The target is a catechol 2,3-dioxygenase-like lactoylglutathione lyase family enzyme.

Target sequence: MNSESSTPHVTPRLDLIGIVTSDMAASLAFYRRLGLVFEAGSEEAPHVETTLPGGLRVAFDTEDTLRSFMPGWQPPADSGRLGLAFHCGTSAGVDAVYEELVAAGYRSELKPFDAPWGQRYAVVLDPDGNGADLFA

Starting nanobody, numbered sequentially along the chain: EVQLVESGGGVVQPGGSLRLSCVASRIDYKLSLVAWYRQTPGNQRDWLATIAKHGFTFYADSVKGRFTVSRDNAKNTVYLQMNSLRPEDTALYYCRDFKDDYWGQGTLVTVSS

Backbone model:
Amino acid sequence: MNSESSTPHVTPRLDLIGIVTSDMAASLAFYRRLGLVFEAGSEEAPHVETTLPGGLRVAFDTEDTLRSFMPGWQPPADSGRLGLAFHCGTSAGVDAVYEELVAAGYRSELKPFDAPWGQRYAVVLDPDGNGADLFA
Amino acid sequence: EVQLVESGGGVVQPGGSLRLSCVASRIDYKLSLVAWYRQTPGNQRDWLATIAKHGFTFYADSVKGRFTVSRDNAKNTVYLQMNSLRPEDTALYYCRDFKDDYWGQGTLVTVSS
């Protein structure tokens, strides 16, 4: 006989991080430079996903897509509470990634420097003004 | 030209608390990656804590658990909450913004009975 019916305990797992973009093509171009991989043609889609090593997904939704679920949504004035940080392997890697991004026209928030907490550290802004921290 | 301005220093007994504030001299300058340092006479400035625009924080081991860096972006202000103060925390405290390497003039904290 099978065990009695019960509601099993479930521990949720982090499966997806969602990013809202004002310009899909611009966001994908930026994040490709940081190692995210997107299928050809993704720039035209209202929703794009990529899967990182280990299974975590990163998804991009257009603002119009988000408003289809949440009428009246407006971009927040300041996100402030979450950030993305990209490990660049080495201090030279931080500098190389930073210089490539700036040469491509992205805005610098913080030039590479040797942080007092022991990392090489820099910050570049994505097309929506979100900080992408670069470190090693 | 931008200068940072610290405030909130003063005299406090051992075990006491103080909250320091750091603001920019110009209202249109947005603080970016801000750190707190302290200096005693004859010594180099010691790094204590840093807070990023996104809220990431970093602490020196010597103050972890006693000091908390925080920020209020609506007020363009960074804070250092100092708890369980000890006489060896007596120093001139500075804030620094790494973006353009601006510093303040410092605010004095004295911990004594």
């Amino acid at each position: 006989m099978n065990s009695e019916s019960s509601t099993p305990h479930v521990t949720p797992r982090l499966d997806l991080i969602g990013i809202v973009t004002s310009d899909m093509a611009a966001s994908l171009a930026f994040y490709r430079r940081l190692g995210l991989v997107f299928e050809a043609g993704s720039e035209e889609a209202p929703h794009v996903e990529t899967t990182l090593p280990g299974g975590l997904r990163v998804a991009f939704d257009t603002e119009d897509t988000l408003r289809s679920f949440m009428p009246g949504w407006q971009p927040p004035a300041d996100s402030g509470r979450l950030g993305l940080a990209f490990h660049c392997g080495t201090s030279a890697g931080v500098d190389a990634v930073y210089e490539e991004l700036v040469a491509a026209g992205y805005r610098s928030e913080l030039k590479p420097f040797d942080a007092p907490w022991g990392q090489r550290y820099a910050v570049v802004l994505d097309p929506d003004g979100n900080g992408a921290d670069l470190f090693a | 030209e931008v200068q940072l301005v610290e405030s909130g220093g003063g005299v406090v007994q051992p075990g006491g608390s103080l909250r320091l504030s750091c603001v920019a001299s110009r209202i249109d300058y947005k603080l970016s990656l801000v750190a707190w340092y302290r200096q005693t006479p004859g010594n180099q400035r010691d790094w204590l804590a840093t807070i990023a625009k996104h809220g990431f924080t970093f602490y020196a081991d010597s103050v972890k658990g006693r000091f908390t860096v925080s920020r209020d972006n609506a007020k363009n202000t960074v804070y250092l909450q100092m708890n369980s103060l000890r006489p060896e925390d007596t120093a001139l405290y500075y804030c620094r913004d790494f973006k353009d390497d601006y510093w303040g003039q410092g605010t004095l904290v004295t911990v004594s009975s």

All structures and effects on binding described here are computed predictions, not measurements.

The first variant changes binder serine 32 to tyrosine and leucine 33 to serine in CDR1, and glycine 55 to asparagine in CDR2. In the starting design, Ser32 hydrogen-bonds to target Glu109, Leu33 rests against target Leu110, Phe113, Trp117 and Tyr121, and Gly55 grazes target Gly80. The combination is expected to hurt greatly, so the starting design remains the parent sequence. No reliable pose emerges. A small polar residue at 33 probably leaves the hydrophobic patch uncovered, although the other changes may contribute.

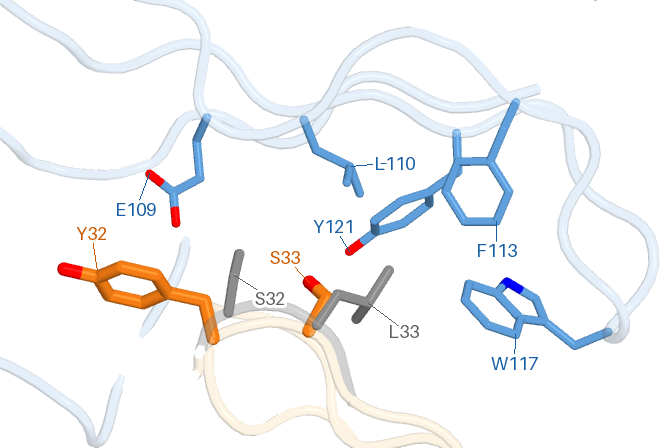
Leucine 33 to serine and serine 32 to tyrosine, overlaid on the parent pose near target Glu109, Leu110 and Trp117, with old side chains gray, new ones orange and target residues blue. These views use one predicted model apiece and draw its polar contacts as dashes; the description keeps to bonds found in a majority of the models.

Variant 2 changes glycine 55 to threonine and phenylalanine 58 to isoleucine, both in CDR2. Gly55 skims target Gly80, and Phe58 lies against target Trp117 and Tyr121. This pair is expected to make little difference and is not kept. Ile58 retains the Trp117 contact, suggesting that an aliphatic side chain can serve here, while Thr55 finds no steady partner. Binder His54 trades its hydrogen bond to target Asp133 for one to the Gly80 backbone, and both it and binder Phe56 leave target Gly83.

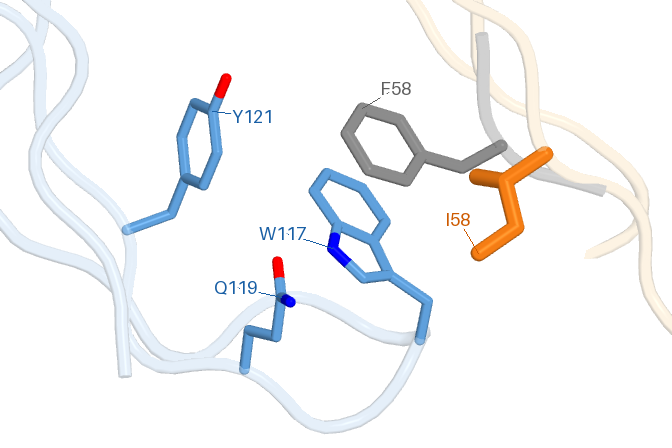
Phenylalanine 58 to isoleucine, beside target Trp117, Gln119 and Tyr121.

Variant 3 changes threonine 50 to methionine and phenylalanine 58 to methionine in CDR2, and phenylalanine 98 to tyrosine in CDR3. Thr50 touches target Trp117, Phe58 meets target Trp117 and Tyr121, and Phe98 covers target Phe113 and Pro116. Together they are expected to hurt. The binder cannot be placed with confidence; flexible methionines or an added hydroxyl may fit this nonpolar surface poorly.

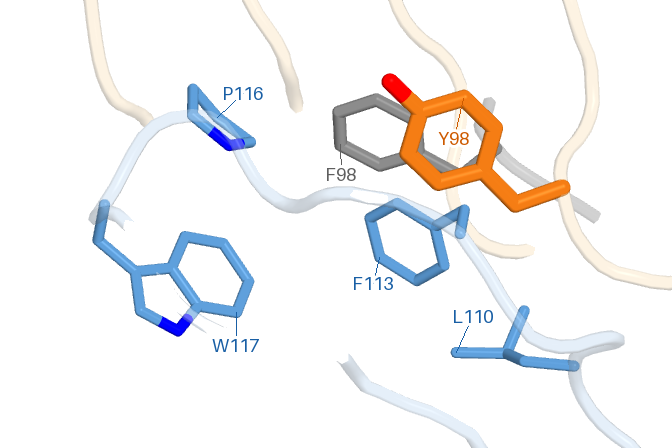
Phenylalanine 98 to tyrosine, beside target Phe113, Pro116 and Trp117.

Variant 4 combines serine 32 to histidine, histidine 54 to glutamine in CDR2, and phenylalanine 58 to isoleucine. Ser32 bonds to target Glu109, His54 touches target Gly83 and hydrogen-bonds to Asp133, and Phe58 contacts target Trp117 and Tyr121. This set is expected to hurt, and its pose is uncertain. Since Ile58 is tolerated in variant 2, disturbed hydrogen bonds at 32 or 54 are the likelier cause.

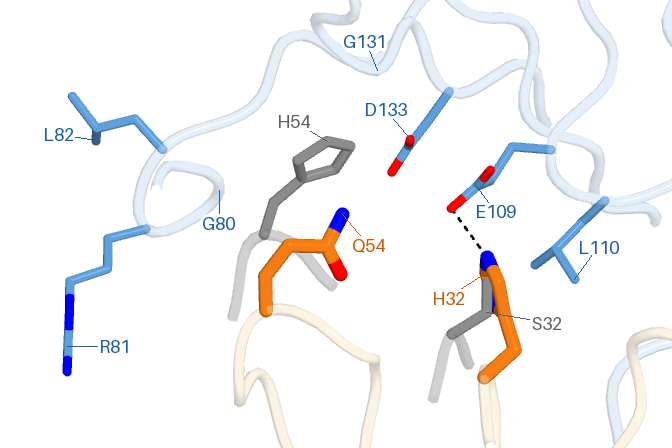
Histidine 54 to glutamine and serine 32 to histidine, near target Gly80, Glu109 and Asp133.

Variant 5 changes only glycine 55 to tyrosine, at the position grazing target Gly80. The change is expected to help, and this variant becomes the parent sequence. Tyr55 lies against target Arg81, where its ring probably supplies contact surface that glycine cannot.

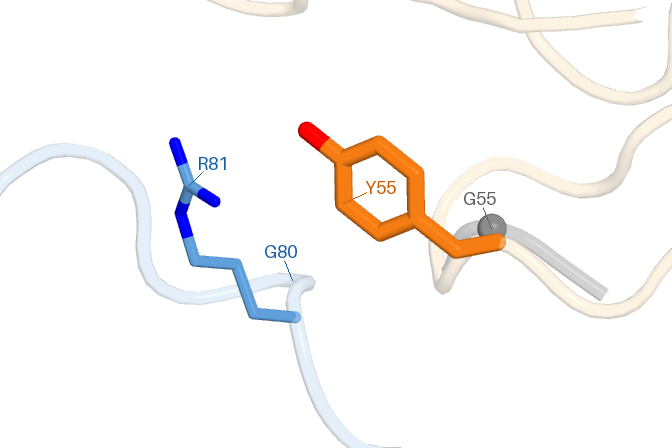
Glycine 55 to tyrosine, beside target Gly80 and Arg81.

Variant 6 changes leucine 33 to tyrosine, lysine 53 to asparagine in CDR2, and lysine 99 to arginine in CDR3. Leu33 occupies the hydrophobic patch around target Leu110, and both lysines form salt bridges with target Glu109. These changes are expected to help, and all are carried forward. Tyr33 contacts target Leu110 and Val123 and hydrogen-bonds to Asp133, which binder Phe56 no longer touches. Asn53 hydrogen-bonds to target Glu109, while Arg99 keeps the salt bridge and also leans on that glutamate. The gain may come from pairing close packing with polar bonds, but no single change can be credited.

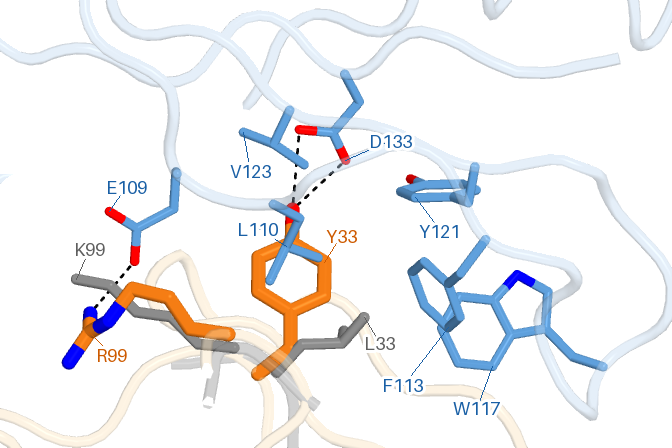
Leucine 33 to tyrosine and lysine 99 to arginine, near target Glu109, Leu110, Val123 and Asp133.

In variant 7, the changes are tyrosine 55 to histidine and phenylalanine 56 to arginine, both in CDR2. Tyr55 rests on target Arg81, whereas Phe56 has no stable partner. The pair is expected to help and enters the parent sequence. Arg56 hydrogen-bonds to target Tyr121, and His55 only brushes target Gly80 and Arg81. Binder His54 gains contact with target Leu82, while binder Asn53 loses its bond to target Glu109. Engaging position 56 plausibly outweighs the losses.

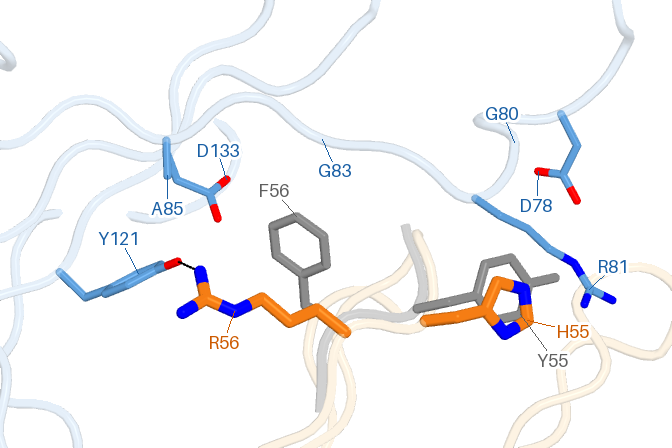
Tyrosine 55 to histidine and phenylalanine 56 to arginine, near target Gly80, Arg81 and Tyr121.

Variant 8 changes serine 32 to valine, tyrosine 33 to phenylalanine and arginine 56 to lysine. The old residues hydrogen-bond to target Glu109, Asp133 and Tyr121, respectively, and Tyr33 also touches target Leu110, Tyr121 and Val123. The changes are expected to hurt and are dropped. Val32 merely rests against target Glu109, Phe33 keeps the ring contacts and adds target Trp117, and Lys56 scarcely reaches the target. Binder Phe58 gains target Tyr121, but His54 loses target Leu82 and Gly83, and Arg99 loses its packing against target Glu109. The added nonpolar contact apparently cannot replace the hydrogen bonds.

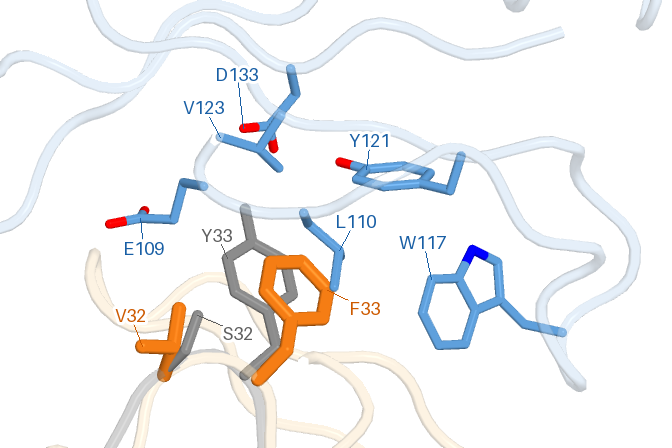
Tyrosine 33 to phenylalanine and serine 32 to valine, near target Glu109, Trp117 and Asp133.

Variant 9 combines serine 32 to glycine, phenylalanine 58 to lysine and arginine 99 to glutamine. Ser32 and Arg99 both engage target Glu109, and Phe58 lies on target Trp117. This combination is expected to hurt severely, and no dependable pose results. Possible reasons are the loss of a hydroxyl and a positive charge beside the glutamate, and of a hydrophobic partner for the tryptophan.

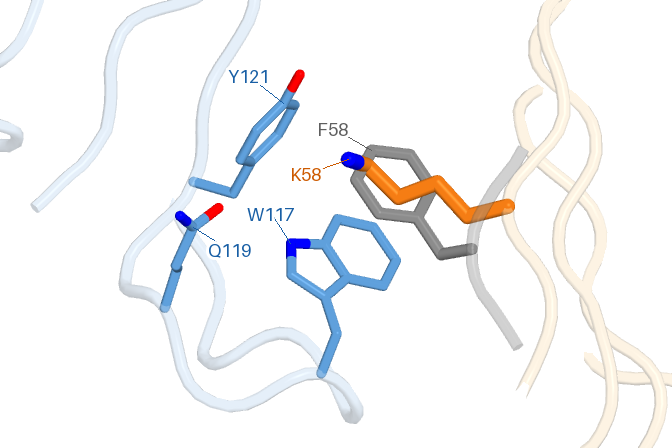
Phenylalanine 58 to lysine, beside target Trp117, Gln119 and Tyr121.

Variant 10 changes phenylalanine 58 to tyrosine, phenylalanine 98 to leucine and arginine 99 to tyrosine. Phe58 touches target Trp117, Phe98 covers target Phe113, Pro116 and Trp117, and Arg99 pairs with target Glu109. The expectation is that these changes hurt greatly. The pose is unresolved, but tyrosine cannot keep the salt bridge, and leucine may cover the target's rings less fully.

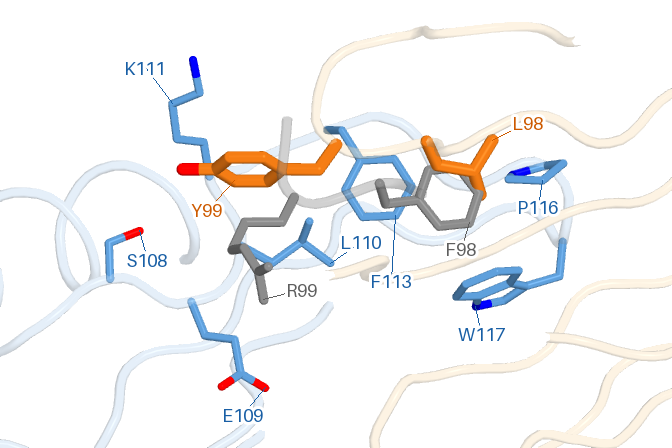
Phenylalanine 98 to leucine and arginine 99 to tyrosine, near target Glu109, Phe113 and Pro116.

Variant 11 changes tyrosine 33 to leucine, histidine 54 to asparagine and phenylalanine 58 to alanine. Tyr33 spans the hydrophobic patch and bonds to target Asp133, His54 meets target Leu82 and Gly83, and Phe58 contacts target Trp117. Together they are expected to hurt substantially. No placement is convincing, perhaps because smaller side chains at 33 and 58 leave the interface underfilled.

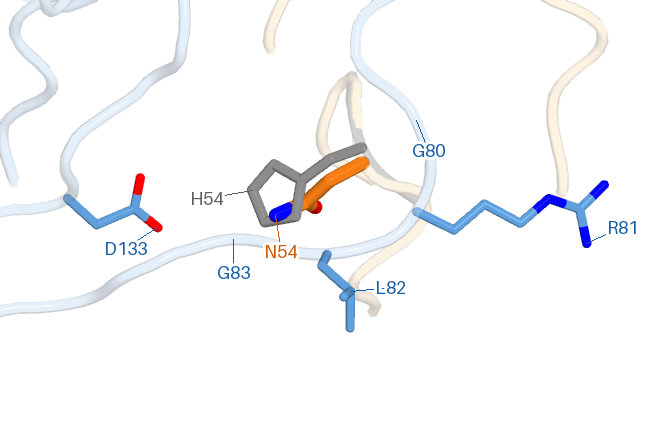
Histidine 54 to asparagine, overlaid on the parent pose near target Leu82, Gly83 and Asp133.

Variant 12 changes the same positions: tyrosine 33 to tryptophan, histidine 54 to aspartate and phenylalanine 58 to isoleucine. As before, Tyr33 engages target Leu110, Tyr121, Val123 and Asp133, His54 touches target Leu82 and Gly83, and Phe58 rests on target Trp117. This set is expected to help and gives the new parent sequence. Trp33 spreads across target Leu110, Trp117, Tyr121, Val123 and Asp133. Ile58 keeps the Trp117 contact, and Asp54 only skirts the target loop from Ser79 to Gly83. Binder Asn53 regains its bond to target Glu109, and Arg56 forms a salt bridge with target Asp133. The broader ring and the new charge pair are plausible, though unseparated, sources of the gain.

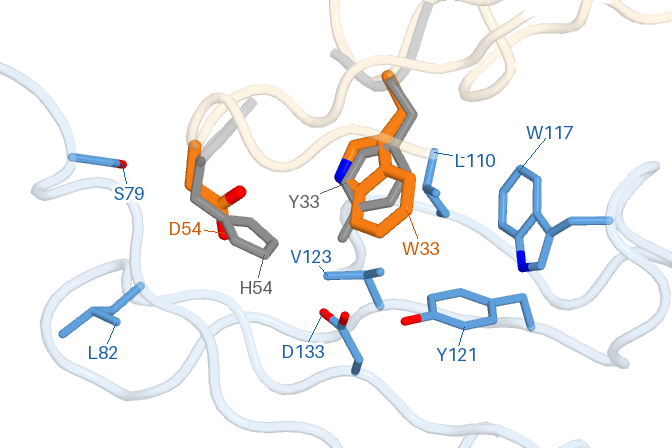
Tyrosine 33 to tryptophan and histidine 54 to aspartate, near target Leu82, Trp117, Tyr121 and Asp133.

Variant 13 combines serine 32 to alanine, arginine 56 to threonine and isoleucine 58 to phenylalanine. Ser32 bonds to target Glu109, Arg56 touches target Gly83 and pairs with Asp133, and Ile58 contacts target Trp117. These changes are expected to hurt badly, and the pose becomes uncertain. Because earlier parent sequences accommodate Phe58, the missing polar groups at 32 and 56 seem the likelier explanation.

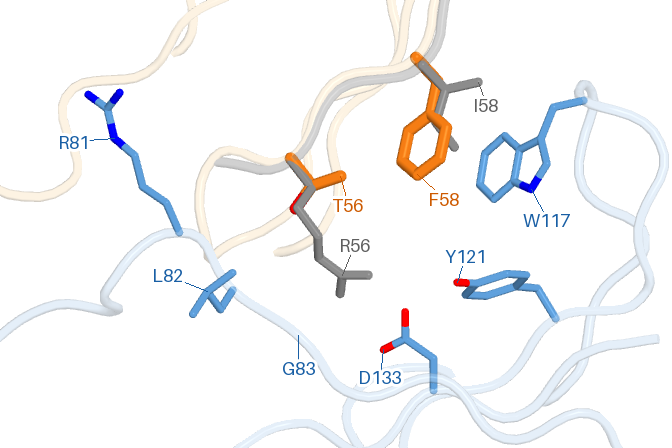
Arginine 56 to threonine and isoleucine 58 to phenylalanine, overlaid on the parent pose near target Gly83, Trp117 and Asp133.

Variant 14 changes tryptophan 33 to leucine and histidine 55 to glycine. Trp33 covers the hydrophobic patch, and His55 now hydrogen-bonds to target Asp78. Restoring these two starting residues is expected to hurt greatly. No reliable pose remains, suggesting that the remodelled interface depends on the large ring, the histidine's bond or both.

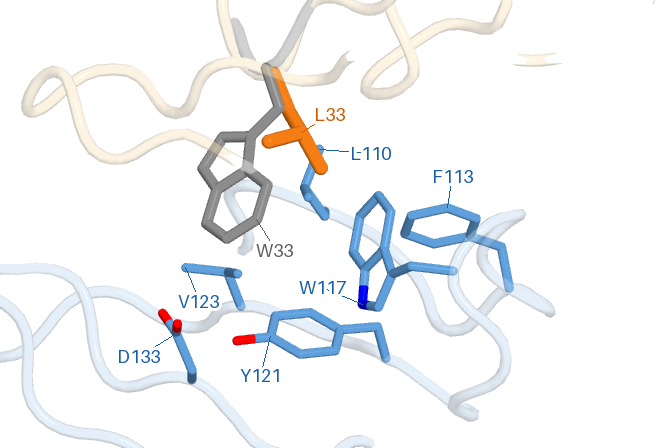
Tryptophan 33 to leucine, overlaid on the parent pose near target Leu110, Trp117, Tyr121 and Val123.

Variant 15 changes only phenylalanine 98 to asparagine, replacing the ring that lies against target Phe113, Pro116 and Trp117. On its own, this change is expected to hurt severely, and the binder has no well-defined placement. A small polar amide is probably a poor partner for these nonpolar rings.

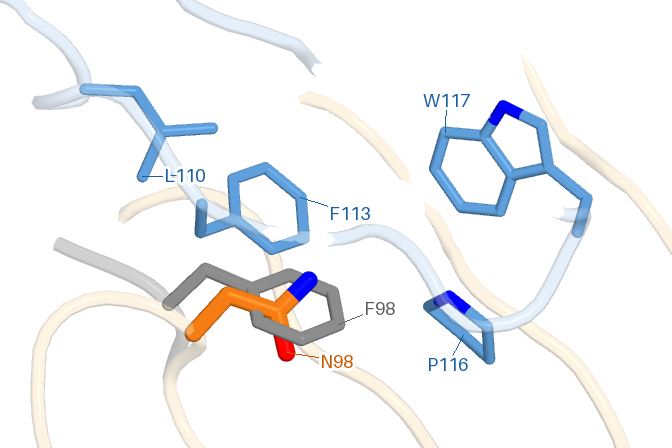
Phenylalanine 98 to asparagine, beside target Phe113, Pro116 and Trp117.

The best design overall is variant 12, which has a confidently modelled interface and is predicted to bind far better than the starting nanobody. It carries the new residues Trp33, Asn53, Asp54, His55, Arg56, Ile58 and Arg99.

Final sequence: EVQLVESGGGVVQPGGSLRLSCVASRIDYKLSWVAWYRQTPGNQRDWLATIANDHRTIYADSVKGRFTVSRDNAKNTVYLQMNSLRPEDTALYYCRDFRDDYWGQGTLVTVSS

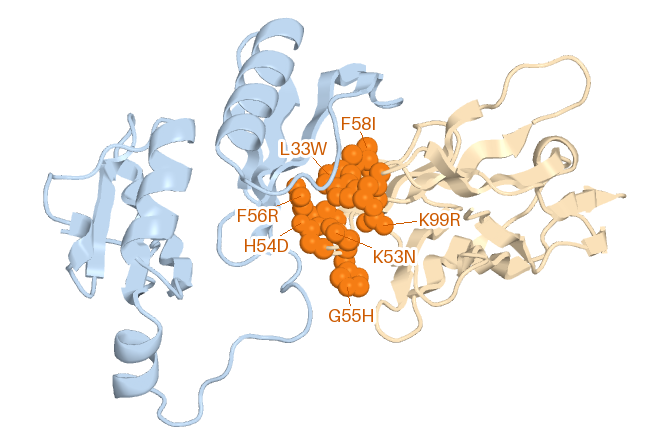
The whole final complex, with the target pale blue, the binder pale orange and side chains that differ from the start as orange spheres.

The predictions favor a binder that covers the target's hydrophobic surface around Trp117 and satisfies the acidic residues beside it. At the core, they favor a large aromatic residue at binder position 33, tryptophan in the best design, and phenylalanine at 98 against target Phe113, Pro116 and Trp117. Binder Trp47 in the framework, Thr50, and isoleucine or phenylalanine at 58 complete the packing around target Trp117. Around this core, they favor hydrogen-bond donors and positive charge: binder Ser32, Asn53 and Arg99 for target Glu109, binder Arg56 for target Asp133, and binder His55 and framework Asn73 for target Asp78. The clearest thing to avoid is a small polar residue at 98. On the less direct evidence of combined changes, the predictions also disfavor shrinking position 33, replacing Ser32 or Arg56, removing the charge at 99, and placing a tiny or charged side chain at 58.